User: What is the target, and where does the minibinder sit?

Target: MNGVQSKLKGKDLDFLFEAILKLEDINECYNFFEDICTISELKALAQRLHVAKMLREKKTYTEIAEETKASTATISRVNRCLNYGADGYNNILNRLDEK

Starting binder: SEFEDISAAQLRVYQQNPDLLRRFDAALDAFEAGEGAGGGGTPEARENRAIIRQYIRVIRREARESDSPHVKRFYNKNIRELEAALRQ

Here is the predicted structure of the unmutated complex.
């Protein structure tokens, strides 16, 4: 329980994250996020995760932009989060690679 | 290498401008949301545009001072994308 406390911590975000932790499979994820997000919002989240994965693989910025269609601003922002953020990308991508 | 050169340049920009980068990220988020709503000309929109222009000045300097053609191409593309967004 010694993680870095988020500046965003609060009742509403805690409730959202508790709800996310109750999802049990990919079908439930599609159902929940399709109800709560716009298509654009969900695609932006998926794009950032894809960018993070490719940056960890040390792909070139040209390859990342072509594959993900992310702007250079997005790629730069994700890279900063990988190097200086809360380790959210690294931790979840490590767990995904373990399977 | 391209990855290493660009990553090092981004690190320098971040380390020298951490508050600007935080404000830039917020300004870009607001700018993208306002684009859907057609929200130009408000004081908030003007402040966000000013923050984006300040970031452009920082990365233009980084590109100019770099010996790496990879860094120059990356930041020049970044500048073109941001300037196009500001002209909408």
């Amino acid at each position: 329980m010694n993680g870095v406390q988020s500046k965003l911590k609060g009742k509403d975000l805690d409730f959202l994250f508790e709800a996310i932790l109750k999802l049990e499979d990919i079908n439930e994820c599609y159902n929940f996020f399709e109800d709560i997000c716009t298509i654009s919002e969900l695609k932006a989240l998926a794009q950032r995760l894809h960018v993070a994965k490719m940056l960890r693989e040390k792909k070139t910025y040209t390859e990342i932009a072509e594959e993900t269609k992310a702007s250079t601003a997005t790629i730069s922002r994700v890279n900063r989060c990988l190097n200086y953020g809360a380790d959210g990308y690294n931790n979840i991508l490590n767990r995904l690679d373990e399977k | 290498s391209e990855f290493e050169d660009i990553s090092a340049a981004q690190l320098r920009v971040y380390q020298q401008n951490p508050d600007l980068l935080r404000r830039f990220d917020a300004a870009l988020d607001a700018f993208e949301a306002g684009e859907g709503a057609g929200g130009g000309g408000t004081p908030e929109a003007r402040e966000n545009r000013a923050i984006i222009r300040q970031y452009i000045r920082v990365i233009r300097r980084e590109a100019r001072e770099s010996d790496s053609p990879h860094v120059k191409r990356f930041y020049n593309k970044n500048i073109r994308e941001l300037e196009a967004a500001l002209r909408q």

Advisor: The target is the TrpR-like protein YerC/YecD from Bacillota. Its mostly helical site runs from Tyr61, past Thr72 and Ser76, to Arg77, Arg80 and Tyr84. The 88-residue binder meets it with helices 1, 2 and 4. All structures here are predicted, and every binding outcome is inferred from them rather than measured. Each mutant is compared with the parent sequence, meaning the best design so far.

User: What does I6K do in helix 1?

Advisor: It makes a far poorer predicted binder. Ile6 rests against the target's Tyr61, whereas the lysine mutant cannot be placed reliably. A charge probably suits that aromatic surface badly.

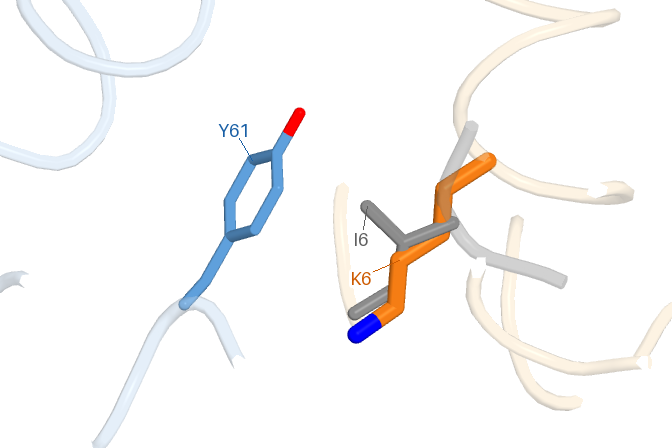
I6K beside target Tyr61, with the old side chain gray, the new one orange and the target blue. In every panel, a dashed line is a polar contact in that particular model; the description keeps to bonds found in a majority of the models.

User: And L11D, further along that helix?

Advisor: The modelled interaction gets much stronger, and this mutant becomes the parent sequence. Leu11 lies against the target's Tyr84; Asp11 hydrogen-bonds to it, as the binder's Gln15 now does too. This tyrosine appears to favor polar partners here.

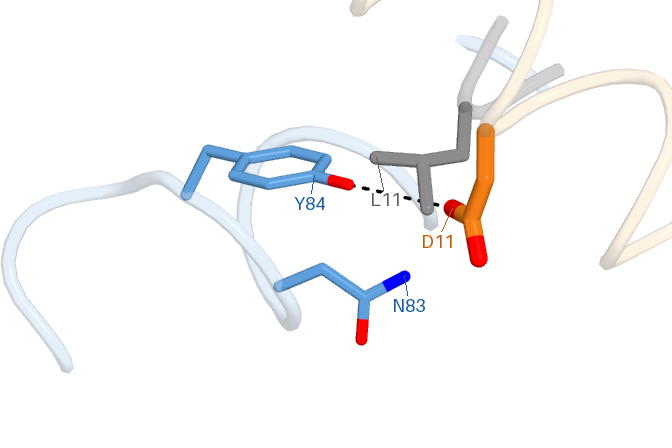
L11D with target Asn83 and Tyr84.

User: What about E81I in helix 4?

Advisor: By the model, it is far less likely to bind. Glu81 fits against the target's Ser71 and Thr72, hydrogen-bonding to the threonine's backbone and side chain. Isoleucine cannot make those bonds and only grazes Thr72, which probably explains the loss.

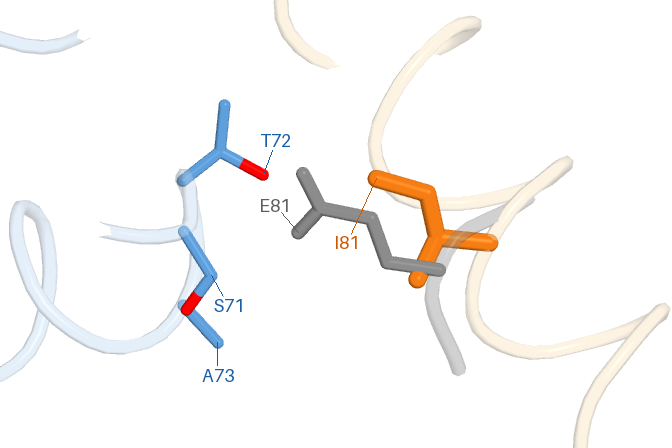
E81I with target Ser71, Thr72 and Ala73.

User: How does D11I fare?

Advisor: Predicted binding is much weaker. Isoleucine gives up the hydrogen bond to the target's Tyr84 and hardly reaches it. Like leucine, it offers the tyrosine's hydroxyl no partner.

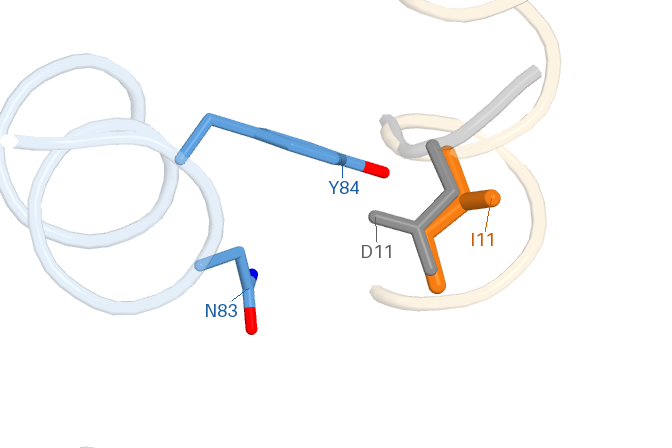
D11I near target Asn83 and Tyr84.

User: What happens with S7T and Q10P together?

Advisor: The mutant is a far poorer predicted binder. Ser7 hydrogen-bonds to the target's Tyr61, and Gln10 to both Tyr61 and Ser76; neither replacement holds a consistent contact. Proline may also distort helix 1, but the two mutations' effects cannot be separated.

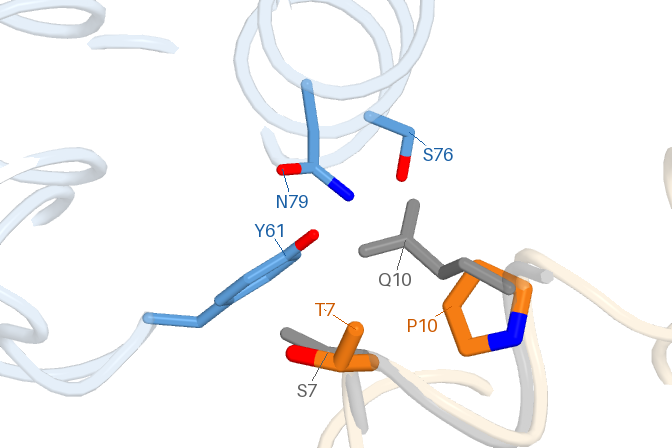
S7T and Q10P with target Tyr61, Ser76 and Asn79.

User: And N78Q in helix 4?

Advisor: This mutant is more likely to bind, by the model, and becomes the parent sequence. Asn78 touches and hydrogen-bonds to the target's Thr72. Gln78 keeps that, adds bonds to the Thr72 backbone and Ser76, and meets Ala73. Its longer reach seems to outweigh losses elsewhere, including the salt bridge from binder Asp25 to target Arg77.

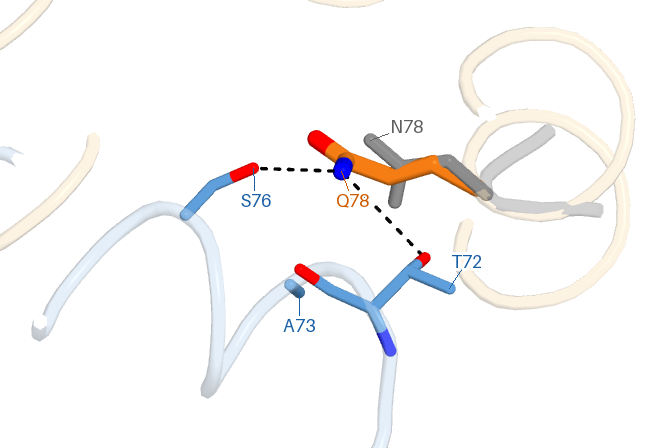
N78Q with target Thr72, Ala73 and Ser76.

User: What does F74K do, one turn away?

Advisor: It makes binding far less likely in the model. Phe74 lies against the target's Tyr61 and Thr72, and with lysine no dependable arrangement emerges. A flexible, charged chain is presumably a poor substitute for the ring.

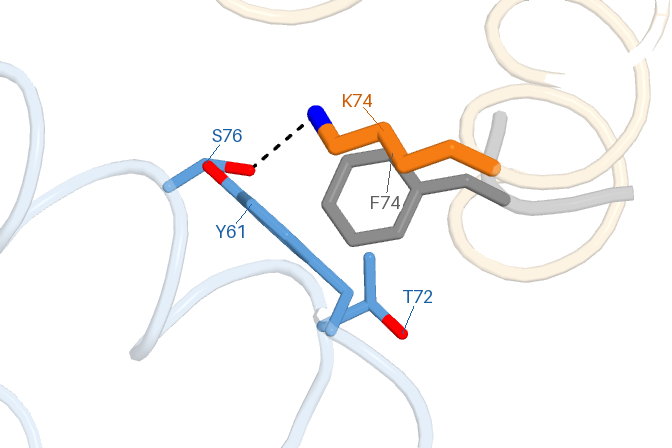
F74K with target Tyr61, Thr72 and Ser76.

User: What about F74L?

Advisor: The modelled interaction again gets much weaker. Leucine still touches both target residues, but binder Glu2 loses its hydrogen bonds to target Thr62, and binder Phe3 leaves target Tyr61. The Phe74 ring may help seat helix 1.

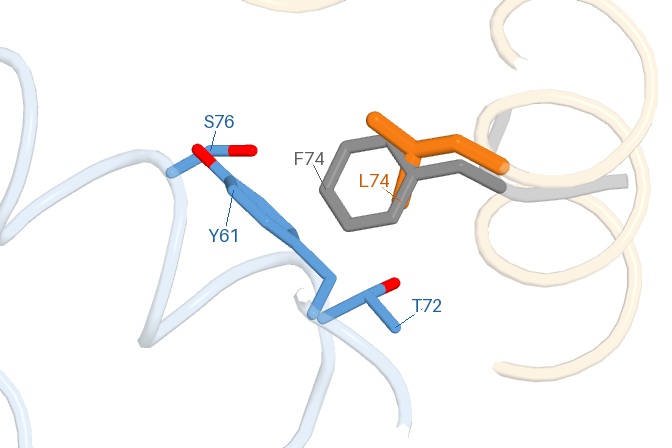
F74L beside target Tyr61, Thr72 and Ser76.

User: How do E2D and D29N fare together?

Advisor: They give a better predicted binder, and both enter the parent sequence. The shorter Asp2 loses a hydrogen bond to the target's Thr62 backbone but gains packing against Tyr61. In helix 2, Asn29 trades a salt bridge to target Arg77 for a hydrogen bond, while binder Glu32 now pairs with that arginine. This mutant alone cannot apportion the credit.

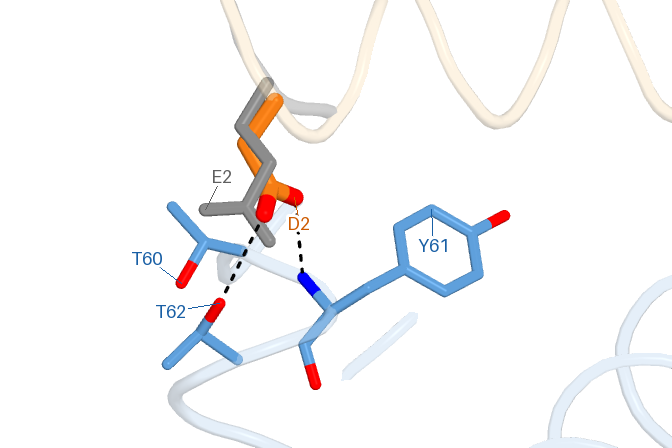
E2D with target Thr60, Tyr61 and Thr62.

User: And D25T with E32Q, both in helix 2?

Advisor: The modelled interaction gets weaker. Asp25 forms a salt bridge with the target's Arg80, and Glu32 with its Arg77; the neutral replacements only brush the arginines. Lost charge pairing is the likely cause, though either mutation could be responsible.

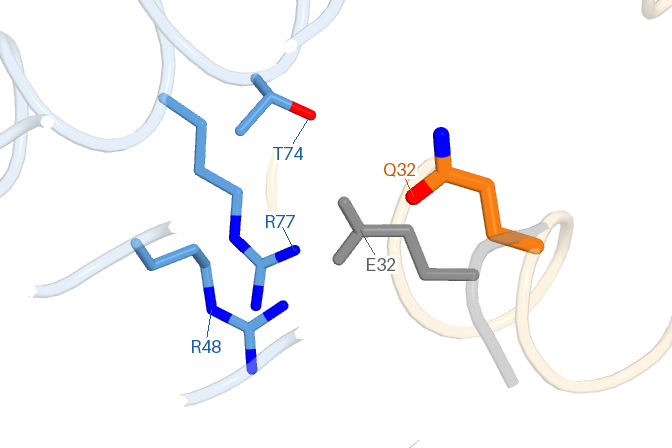
E32Q with target Arg48, Thr74 and Arg77.

User: What does D2E do on its own?

Advisor: This reversal is a poorer predicted binder. Glutamate regains the bond to the target's Thr62 backbone but no longer packs against Tyr61. That isolates a benefit of Asp2, perhaps because the shorter chain fits more snugly.

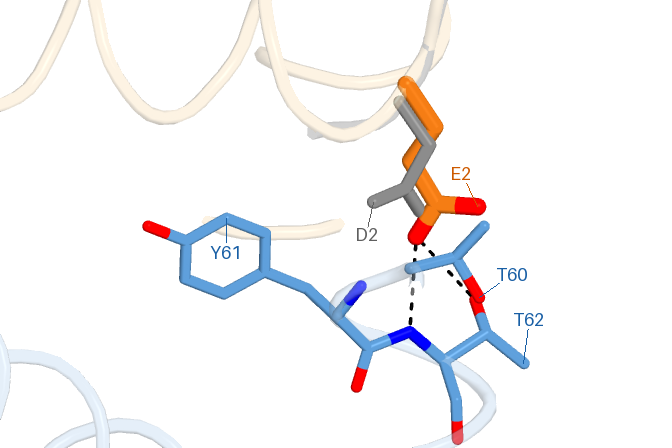
D2E beside target Thr60, Tyr61 and Thr62.

User: What about N29Q?

Advisor: Predicted binding is about the same, so the parent sequence keeps Asn29. Glutamine loses the hydrogen bond to the target's Arg77 and finds no lasting alternative, suggesting that the bond matters little.

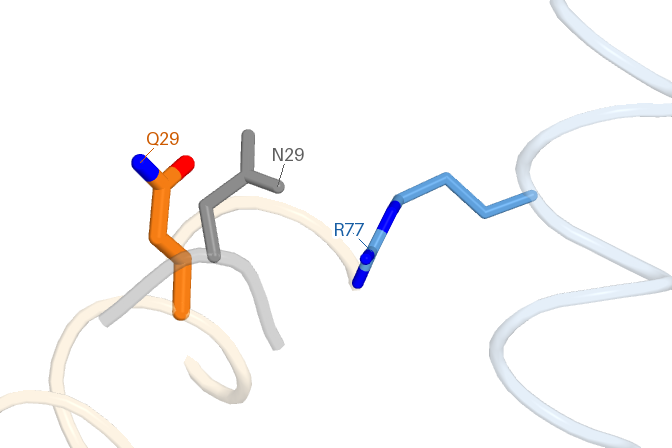
N29Q near target Arg77.

User: How does F74M fare?

Advisor: It is far less likely to bind, by the model. Methionine keeps contact with the target's Tyr61 but loses Thr72, and the binder's Asp2 and Phe3 stop packing against Tyr61. As with leucine, hydrophobicity alone seems insufficient.

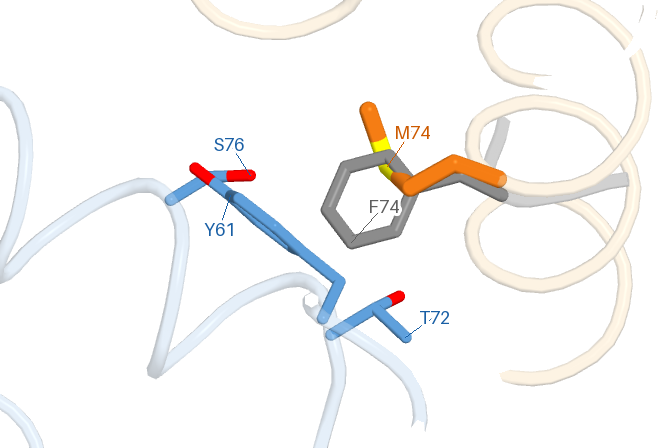
F74M with target Tyr61, Thr72 and Ser76.

User: And I6L combined with F74W?

Advisor: The pair makes a poorer predicted binder. Leu6 still meets the target's Tyr61, and Trp74 adds target Ile75 to phenylalanine's contacts, but binder Ser7 loses its hydrogen bond to Tyr61. Either mutation might disturb the fit around that ring.

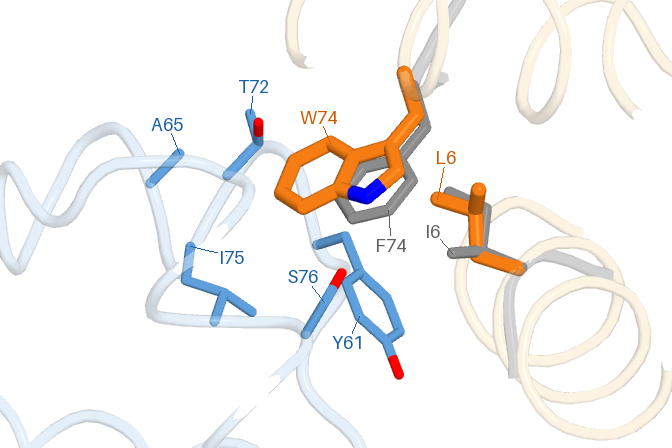
I6L and F74W with target Tyr61, Ala65, Thr72, Ile75 and Ser76.

User: What does D11S do?

Advisor: The modelled interaction is essentially unchanged, and Asp11 stays. Serine also hydrogen-bonds to the target's Tyr84, so the bond appears more important than the negative charge.

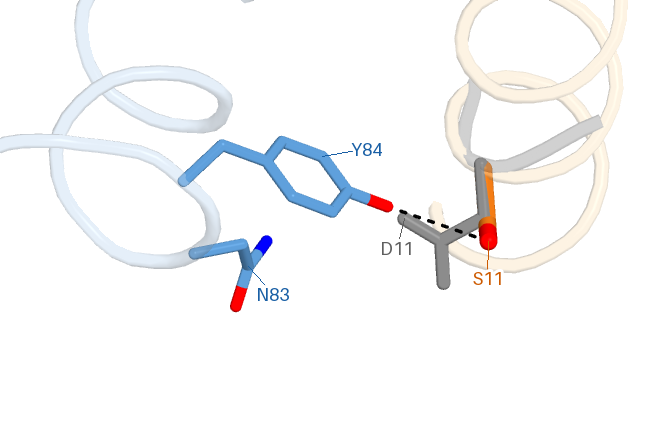
D11S with target Asn83 and Tyr84.

User: What about E32Y?

Advisor: By the model, it is about as likely to bind, and Glu32 is retained. Tyrosine forfeits the salt bridge to the target's Arg77 and makes no stable contact. That bridge looks dispensable, which hints, without proving it, that D25T drives the loss when paired with E32Q.

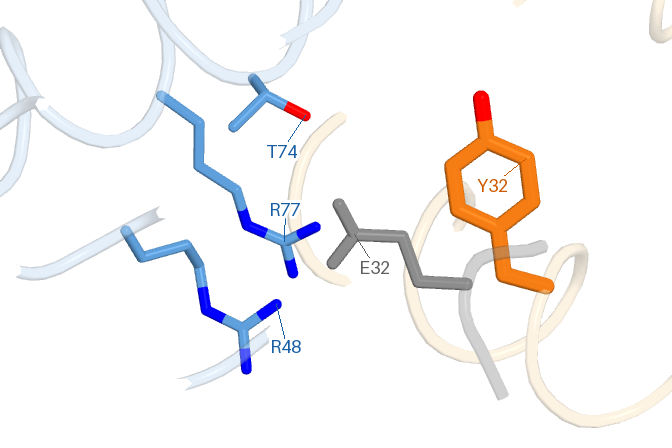
E32Y near target Arg48, Thr74 and Arg77.

User: And F3A in helix 1?

Advisor: The predicted interaction weakens. Phe3 covers the target's Leu55, Lys58 and Tyr61, while alanine only skims the stretch from Lys58 to Tyr61. A methyl group is probably too small for this patch.

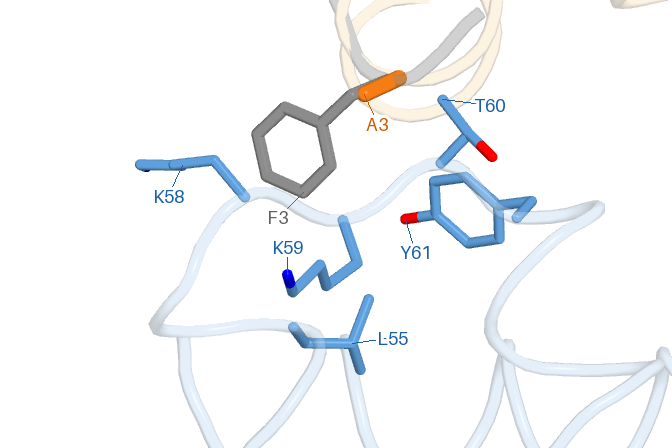
F3A with target Leu55, Lys58, Lys59, Thr60 and Tyr61.

User: How does L21V fare in helix 2?

Advisor: It is a comparable predicted binder, and the parent sequence keeps Leu21. Both side chains lean on the target's Arg80, so the smaller one apparently suffices.

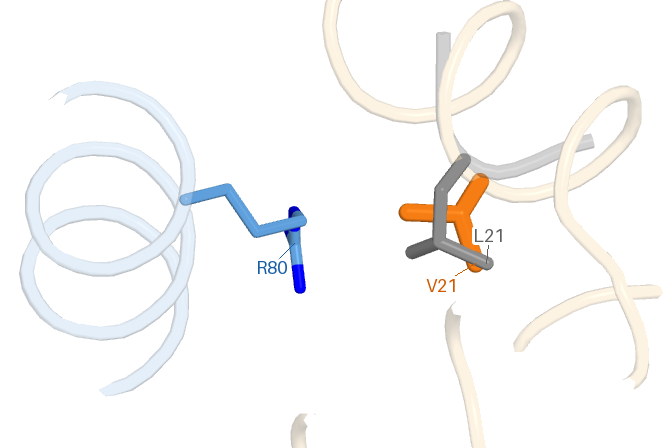
L21V beside target Arg80.

User: Which design ranks highest overall?

Advisor: The one carrying E2D, L11D, D29N and N78Q. It is a far better predicted binder than the start, with a confidently modelled interface.

Its sequence: SDFEDISAAQDRVYQQNPDLLRRFDAALNAFEAGEGAGGGGTPEARENRAIIRQYIRVIRREARESDSPHVKRFYNKQIRELEAALRQ

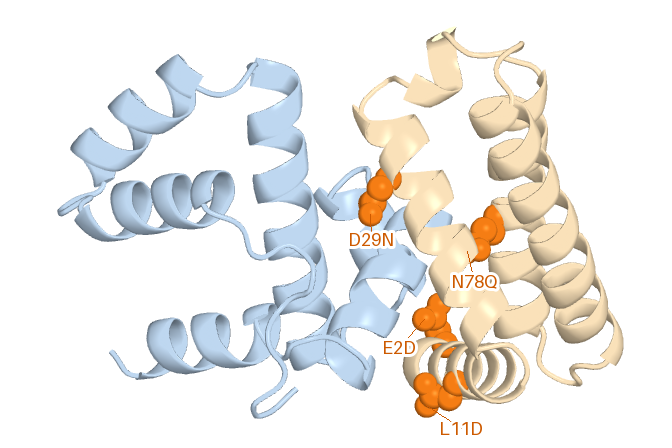
The whole final complex, with the target pale blue, the binder pale orange and side chains that differ from the start as orange spheres.

User: What does this target want from a binder?

Advisor: The predictions favor close nonpolar packing around the target's Tyr61, supplied by binder Phe3, Ile6 and Phe74, with the short Asp2 alongside. They also favor well-placed hydrogen bonds: binder Gln78 and Glu81 to target Thr72, aspartate or serine at binder position 11 to target Tyr84, and probably binder Ser7 and Gln10 around target Tyr61 and Ser76. An acid at binder position 25, facing target Arg80, seems useful, while positions 21, 29 and 32 each tolerate a substitution.

On the binder, the predictions argue against lysine at 6 or 74, leucine or methionine at 74, alanine at 3, and nonpolar side chains at 11 or 81. They also disfavor S7T with Q10P, D25T with E32Q, and I6L with F74W, though these are judged only as pairs.